Target, a MaoC-like domain-containing protein from Chloroflexota: MGFNSFSVGHEFGPYEVSIDQKASEMYSKAIINRDLENHSPFAIVSTSFGKLLADVDLEDGAIHLNQSISWVKEINEKEMIYAKPIIDSKTERRNNVFIKIRVEYCDKSNKKLGESISTILINLDGE

Starting nanobody (VHH), numbered sequentially along the chain: QVKLEESGGGLVQAGRSLRLSCAASEHFFGLALIGWFRQAPGKERESVAVIEIFFGYNSYADSVKGRFTISRDNAKKTLYLQMNSLKPEDTAVYYCAALGFSSGGEFSWGQGTQVTVSS

Predicted complex (target, then binder):
């Protein structure tokens, strides 16, 4: 069941996420000519999507068009974080559906830490 | 766990071009990084070109800038490396690899494809 089968406002999770220190080190070693100030935001986003994609099959041929990430406060790498994805919008044009997936990141006390917005394009087969 | 399979390697004369492909078993969406790495005999494996998925950066080792181009086709789940103006120093086994920020935190590696550039 893919993202297009869910209505705008549909909520997933919450998912418990934490930063994998080994993955952060491997990422840092692989990147080229760039100092990475803090791996936590990318690790949180990637882990959150990993858990979401265990529950939702990404449609074949889907394209990741855009990604935005913003943080209200600095993330503690050892802190347990809760990711709350939601179908933020769906726009259909001809055989294409543009879906924005917003993920809100909260601490244990449900205080907002940040959010990410992923835009995906799904091409539907015409009949 | 994503599975990766490289193709397109071979023997080629210096100054010529070669295009490598990497077929993935899963979408690139949700990964942190995907890229091309190489290891010449007796040397450490090095990053050649990488895509940082959430930043949208394509970055290149200085030794290949202006000659190599990394690209991807998300619909086909395929990563490419276009290698132009090849030099004998580019001779290596080329690997496709992907990293997600999941528990366990390891790269998924392809089996590698040999590129040999003759004088």
């Amino acid at each position: 069941m893919g993202f297009n089968s869910f209505s705008v406002g549909h909520e997933f999770g919450p998912y418990e996420v934490s930063i994998d220190q080994k993955a952060s080190e491997m990422y840092s070693k692989a990147i080229i000519n760039r100092d990475l100030e803090n791996h936590s935001p990318f690790a949180i986003v990637s882990t959150s999507f990993g858990k979401l994609l265990a529950d939702v099959d990404l449609e074949d041929g889907a394209i990741h068009l855009n990604q935005s990430i913003s943080w209200v406060k600095e993330i503690n790498e050892k802190e347990m974080i809760y990711a709350k994805p939601i179908i933020d919008s769906k726009t259909e044009r001809r055989n294409n559906v543009f879906i924005k997936i917003r993920v809100e990141y909260c601490d244990k006390s449900n205080k907002k830490l940040g959010e990410s917005i992923s835009t995906i394009l799904i091409n539907l087969d015409g009949e | 766990q994503v599975k990766l399979e490289e193709s397109g390697g071979g023997l080629v004369q210096a100054g010529r071009s070669l295009r490598l492909s990497c077929a993935a078993s899963e979408h690139f969406f949700g990964l942190a990084l995907i890229g091309w790495f190489r290891q010449a005999p007796g040397k450490e494996r090095e990053s050649v070109a990488v895509i940082e998925i959430f930043f949208g950066y394509n970055s290149y080792a200085d030794s290949v800038k202006g000659r190599f181009t990394i690209s991807r086709d998300n619909a086909k789940k395929t990563l490419y490396l276009q290698m132009n103006s090849l030099k004998p120093e580019d001779t290596a086994v080329y690997y496709c690899a992907a990293l997600g920020f999941s528990s366990g935190g390891e790269f998924s590696w392809g089996q590698g494809t040999q590129v040999t550039v003759s004088s």

The site is largely helical, covering the target's A23, M26, Y27, A30 and the stretch from F42 to L53. Around this lie loop residues such as I32, R34 and L58, and strand residues including H64 and Q67. Every structure and binding outcome here is computed, not measured. Replacements are always on the nanobody, and each trial is compared with the baseline, the best design up to that point.

Trial 1 combines S59M in CDR2 with F101Q in CDR3. S59 grazes target I32, while F101 lies against target A23, Y27, F42, A43 and S46. Predicted binding is far weaker. The variant has no reliable pose, so losing the ring's broad nonpolar contact is only a plausible explanation.

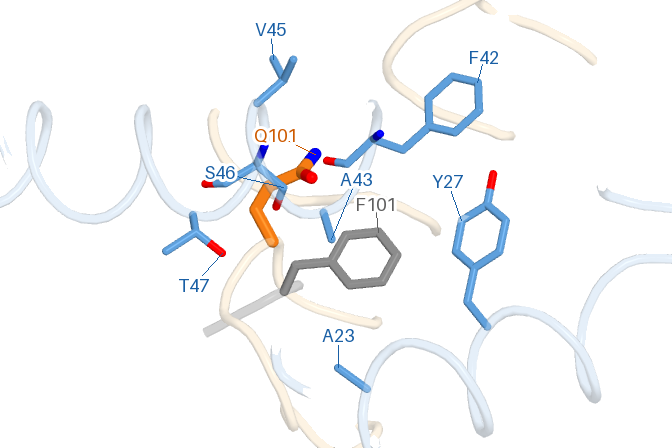
F101Q, overlaid on the earlier pose near target Y27, F42 and S46, with the old side chain gray, the new one orange and target residues blue. These views use one predicted model apiece and draw its polar contacts as dashes; the discussion ignores those that don't recur across predictions.

Trial 2 makes A32L in CDR1 and S102D in CDR3. A32 rests on target Y27, and S102 has no consistent partner. Computed binding hardly moves. Leucine adds target S46 and aspartate stays unengaged, while the binder's V50 leaves target I32.

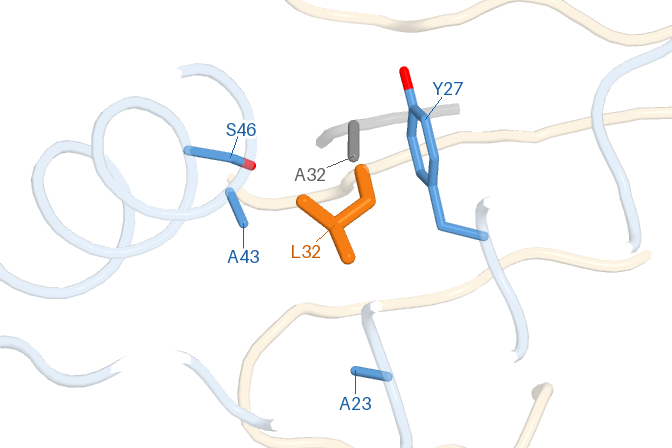
A32L beside target Y27 and S46.

Trial 3 pairs F54N in CDR2 with L99Y in CDR3. F54 covers target F42, V45, S46 and Q67, and L99 meets target M26 and Y27. The variant comes out behind in the prediction. Y99 keeps both partners and hydrogen-bonds to the target's A23 backbone, but N54 retains only S46, and the binder's E52 loses its salt bridge to target R34. A small amide probably covers this patch poorly.

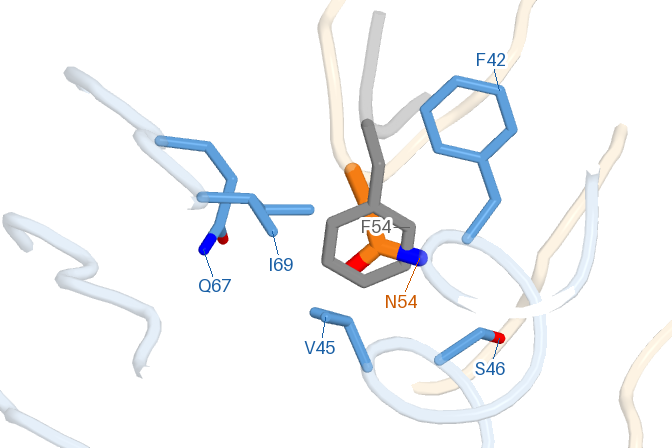
F54N with target F42, V45, S46 and Q67.

Trial 4 tries F54I and S59K, changing that same ring and the serine near target I32. Computed binding goes down. No dependable pose emerges, so neither replacement can be singled out.

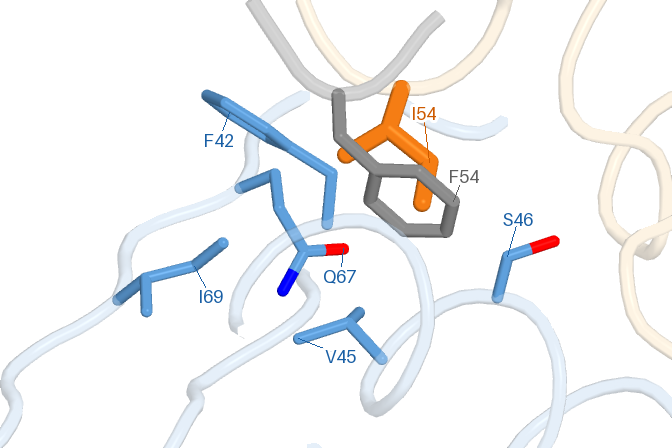
F54I near target F42, V45 and Q67.

Trial 5 introduces G30K in CDR1 and G105M in CDR3. The first glycine brushes target S46, the second target D20, K22, A23 and M26. The prediction is essentially level. M105 settles on target A23 and K30 only skims target L53 and L58. Two new hydrogen bonds to the target backbone elsewhere may be offset by a lost salt bridge between binder E106 and target K22.

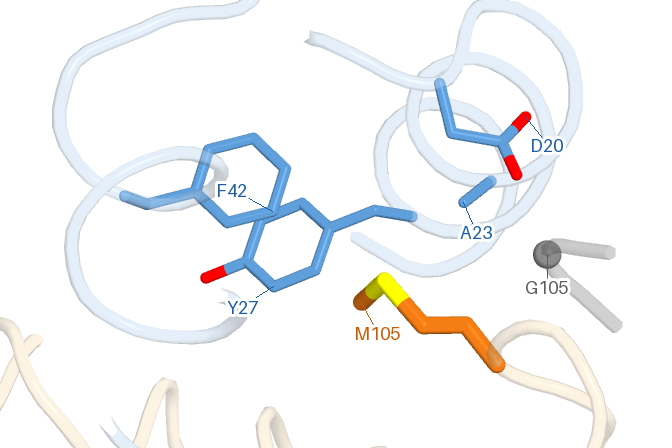
G105M near target D20, A23 and F42.

Trial 6 is F101Y alone, adding a hydroxyl to the ring that touches target A23, Y27, F42, A43 and S46. Predicted binding is about the same. Tyrosine trades A23 and F42 for target T47, apparently an even exchange.

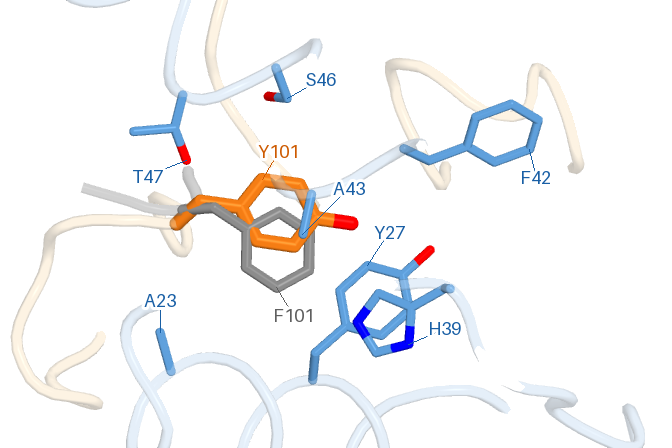
F101Y among target Y27, A43, S46 and T47.

Trial 7 makes F29L and G30R in CDR1. F29 sits against target L58, H64 and I120, and G30 is just within reach of target S46. This is a better predicted binder, and it becomes the baseline. L29 contacts target L58 and A62, while R30 lies along target L53 and hydrogen-bonds to the backbone of target L53 and V56. Arginine's reach and multiple donors suit exposed carbonyls, though the gain belongs to the pair.

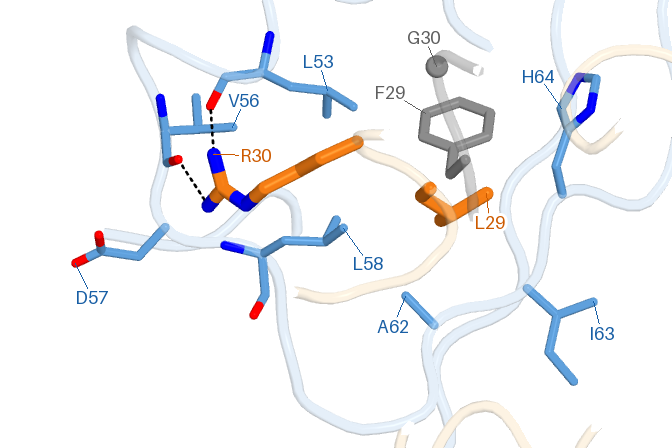
F29L and G30R near target L53, V56, L58 and A62.

Trial 8 combines F54L and Y57R in CDR2. F54 now touches target V45, F49, H64 and Q67, with its backbone hydrogen-bonded to H64, and Y57 leans on target R34. Computed binding shows no real change. Leucine preserves those contacts and adds target S46. R57 leaves the like-charged R34 and barely reaches target F42.

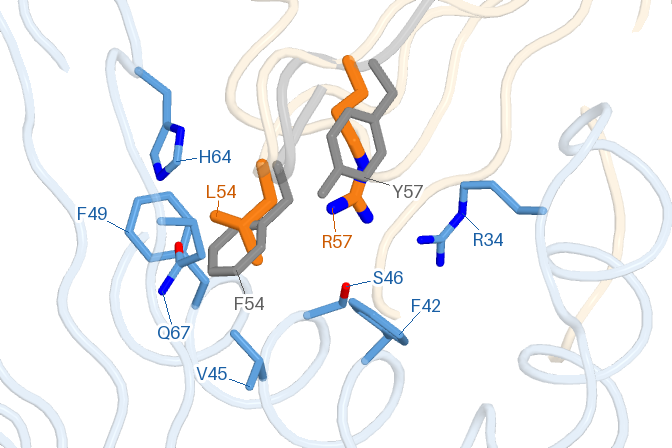
F54L and Y57R with target R34, V45, F49 and H64.

Trial 9 is F107W, enlarging a CDR3 ring that rests on target M26 and A30. Predicted binding is weaker. Tryptophan keeps only M26, and in the framework F37 loses its contact with target A30 and S47 its hydrogen bond to that residue's backbone. The bulkier ring seems to push this corner apart.

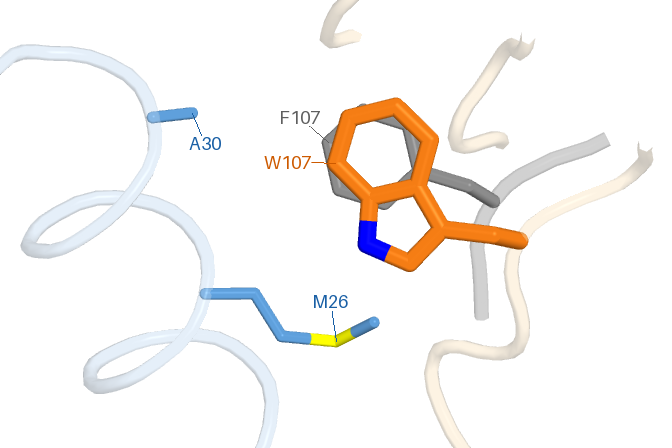
F107W beside target M26 and A30.

Trial 10 makes R30W and A32S. R30 bonds to the backbone of target L53 and V56, and A32 touches target Y27. The pair comes out behind in the prediction. Serine keeps Y27, while tryptophan lies on target L53 and A54 without either hydrogen bond. Nonpolar bulk may be a poor substitute for those bonds, although the serine could also contribute.

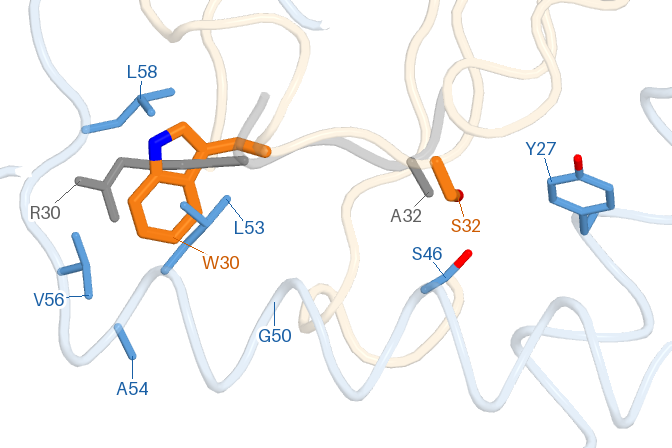
R30W and A32S near target Y27, L53, A54 and V56.

Trial 11 is G56V, at a CDR2 position with no regular target contact. Computed binding goes up, and the valine is carried forward. It only brushes target H64, L65 and Q67, and binder E106 regains its salt bridge to target K22 while two hydrogen bonds disappear elsewhere. The contacts explain little, but replacing a flexible glycine might steady the loop.

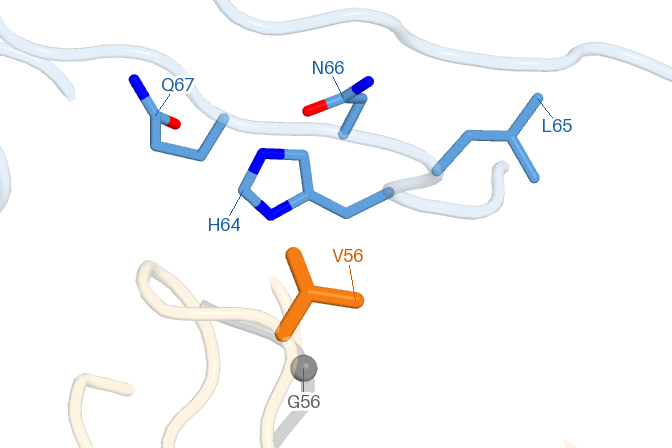
G56V alongside target H64, L65 and Q67.

Trial 12 pairs F54L with S59K. F54 is against target V45, S46, F49 and H64, and S59 grazes target I32. The result is a much poorer predicted binder. Leucine keeps all four partners, and lysine lightly touches target I32 and R34, but the binder's contacts with target Y27 (from A32), A30 (from F37) and R34 (from Y57) are lost. Repulsion between lysine and R34 is possible, though the leucine cannot be cleared.

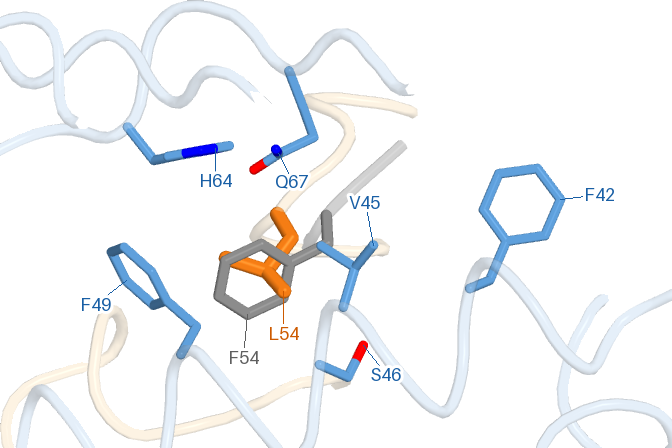
F54L against target V45, S46, F49 and H64.

Trial 13 makes Y57F and S59T, where the tyrosine contacts target R34 and the serine sits near target I32. Predicted binding holds steady. F57 disengages and T59 takes over at R34, so one contact may simply stand in for the other.

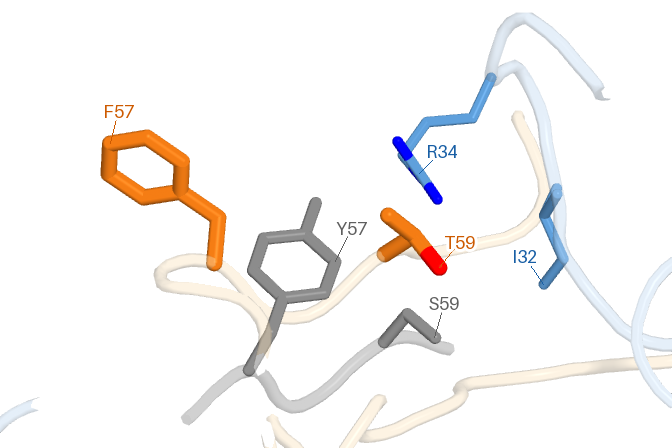
S59T and Y57F near target I32 and R34.

Trial 14 is L33A, shortening a CDR1 side chain seated on target Y27 and A30. Computed binding drops sharply. Alanine scarcely reaches Y27 and misses A30. It likely leaves a hydrophobic gap that new hydrogen bonds elsewhere cannot make up for.

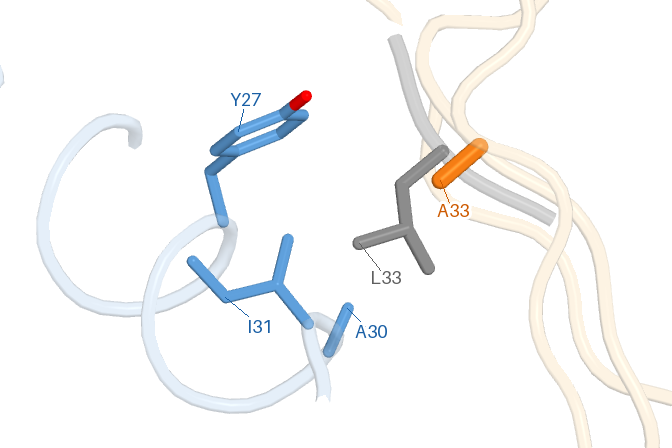
L33A facing target Y27, A30 and I31.

Trial 15 combines F101P and G105Y. F101 now touches target S46 and T47, while G105 skims target D20, K22, A23 and M26. The variant comes out ahead in the prediction, and both replacements join the baseline. Proline keeps just T47. Y105 spreads over target A23, F42, A43 and S46, and hydrogen-bonds to S46, T47 and the backbone of A43 and T47. It occupies much of the surface F101 covered at the start, so the compact proline may be making room for it.

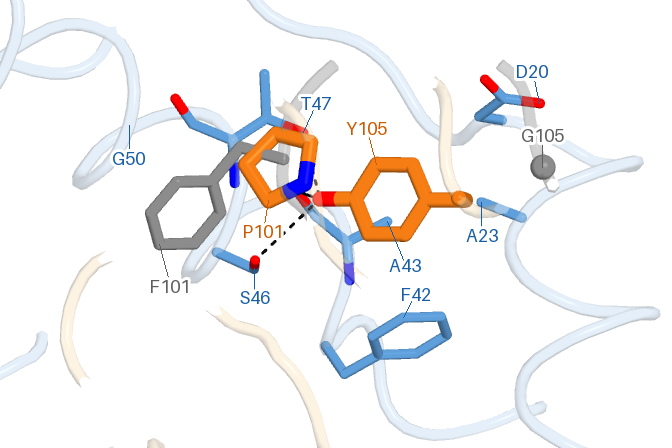
G105Y and F101P with target A23, F42, A43, S46 and T47.

Trial 16 is F54W, at the ring now touching target V45, S46, F49 and Q67. Computed binding goes down. Tryptophan keeps these and adds target H64, but binder L29 leaves target F49, binder V56 leaves target Q67, and framework N74 shifts its hydrogen bond from the target's H64 backbone to that of A62. The extra bulk seems to displace neighboring contacts.

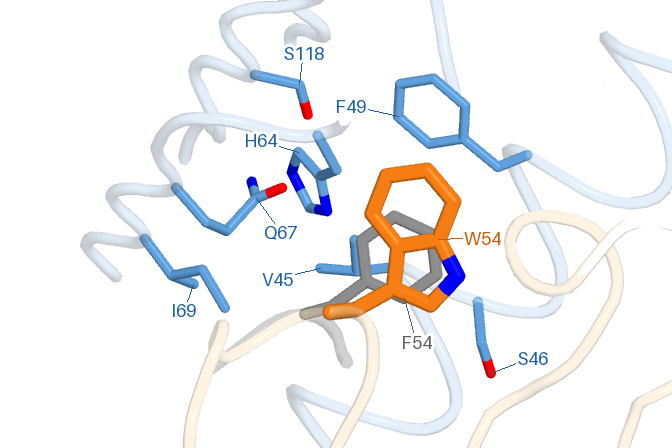
F54W among target V45, F49, H64 and Q67.

Trial 17 makes F54L by itself, against the same four target residues. Predicted binding is much weaker. Leucine reaches all four, though binder Y105 loses target F42 and framework A75 loses target G61. The contacts hardly account for so large a drop. A flat ring may fit better in this baseline, whereas leucine was tolerated alongside Y57R in trial 8.

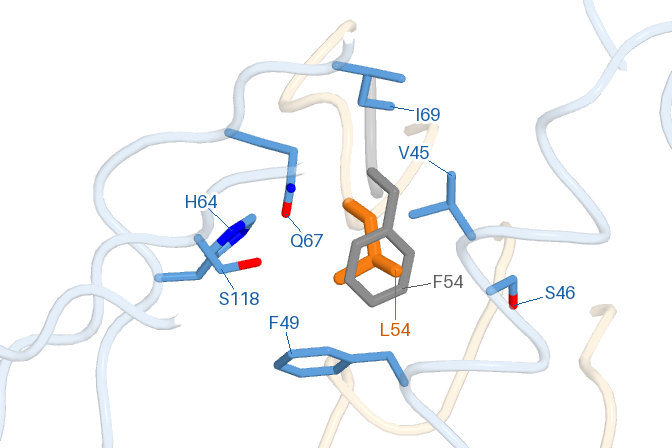
F54L with target V45, S46, F49 and Q67.

Trial 18 pairs Y57H with P101L. Y57 touches target R34, and P101 touches target T47. The variant falls far behind in the prediction. Histidine keeps R34, while leucine moves to target S46 and G50, and the binder's H27, L29 and V56 each lose a contact. Giving up proline may reshape CDR3, but the two effects are not separated.

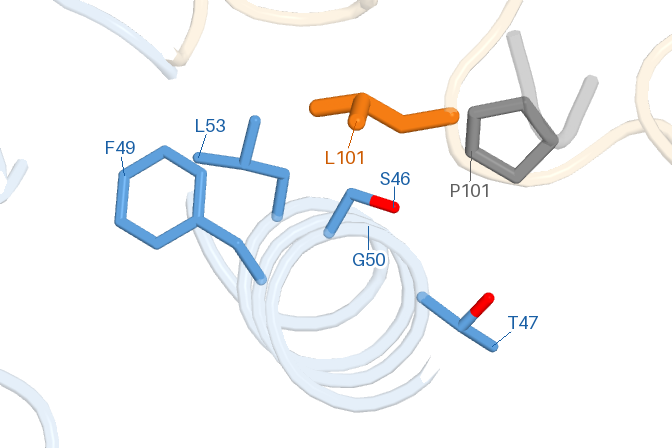
P101L near target S46, T47 and G50.

The best design overall comes from trial 15 and carries F29L, G30R, G56V, F101P and G105Y. It is a far better predicted binder than the start, with a confidently modelled interface.

Final sequence: QVKLEESGGGLVQAGRSLRLSCAASEHFLRLALIGWFRQAPGKERESVAVIEIFFVYNSYADSVKGRFTISRDNAKKTLYLQMNSLKPEDTAVYYCAALGPSSGYEFSWGQGTQVTVSS

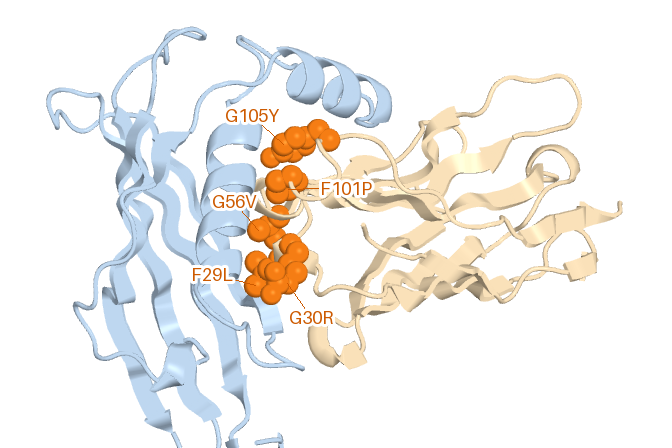
The final complex, with the target pale blue, the binder pale orange and side chains that differ from the start as orange spheres.

For this target, the predictions favor closely fitted nonpolar side chains on the helices: binder L33 on target Y27 and A30, F107 on target M26 and A30, and F54 on target V45 and F49. They also favor a ring over target A43 and S46, best supplied here by a hydrogen-bonding Y105 together with P101. Around that core, they prefer L29 with R30 toward target L53 and L58, and valine over glycine at binder position 56. The binder's E52 salt bridge to target R34 and S47 hydrogen bond to the target's A30 backbone persist, although neither residue was varied.

The predictions argue against trimming L33, putting tryptophan at 54 or 107, or shrinking F54 in the final design. Lysine or methionine at 59 and glutamine or leucine at 101 also warrant caution, though each was tried only with a second replacement. Keeping or adding contacts is not enough by itself, since a side chain that disturbs its neighbors can still lower computed binding.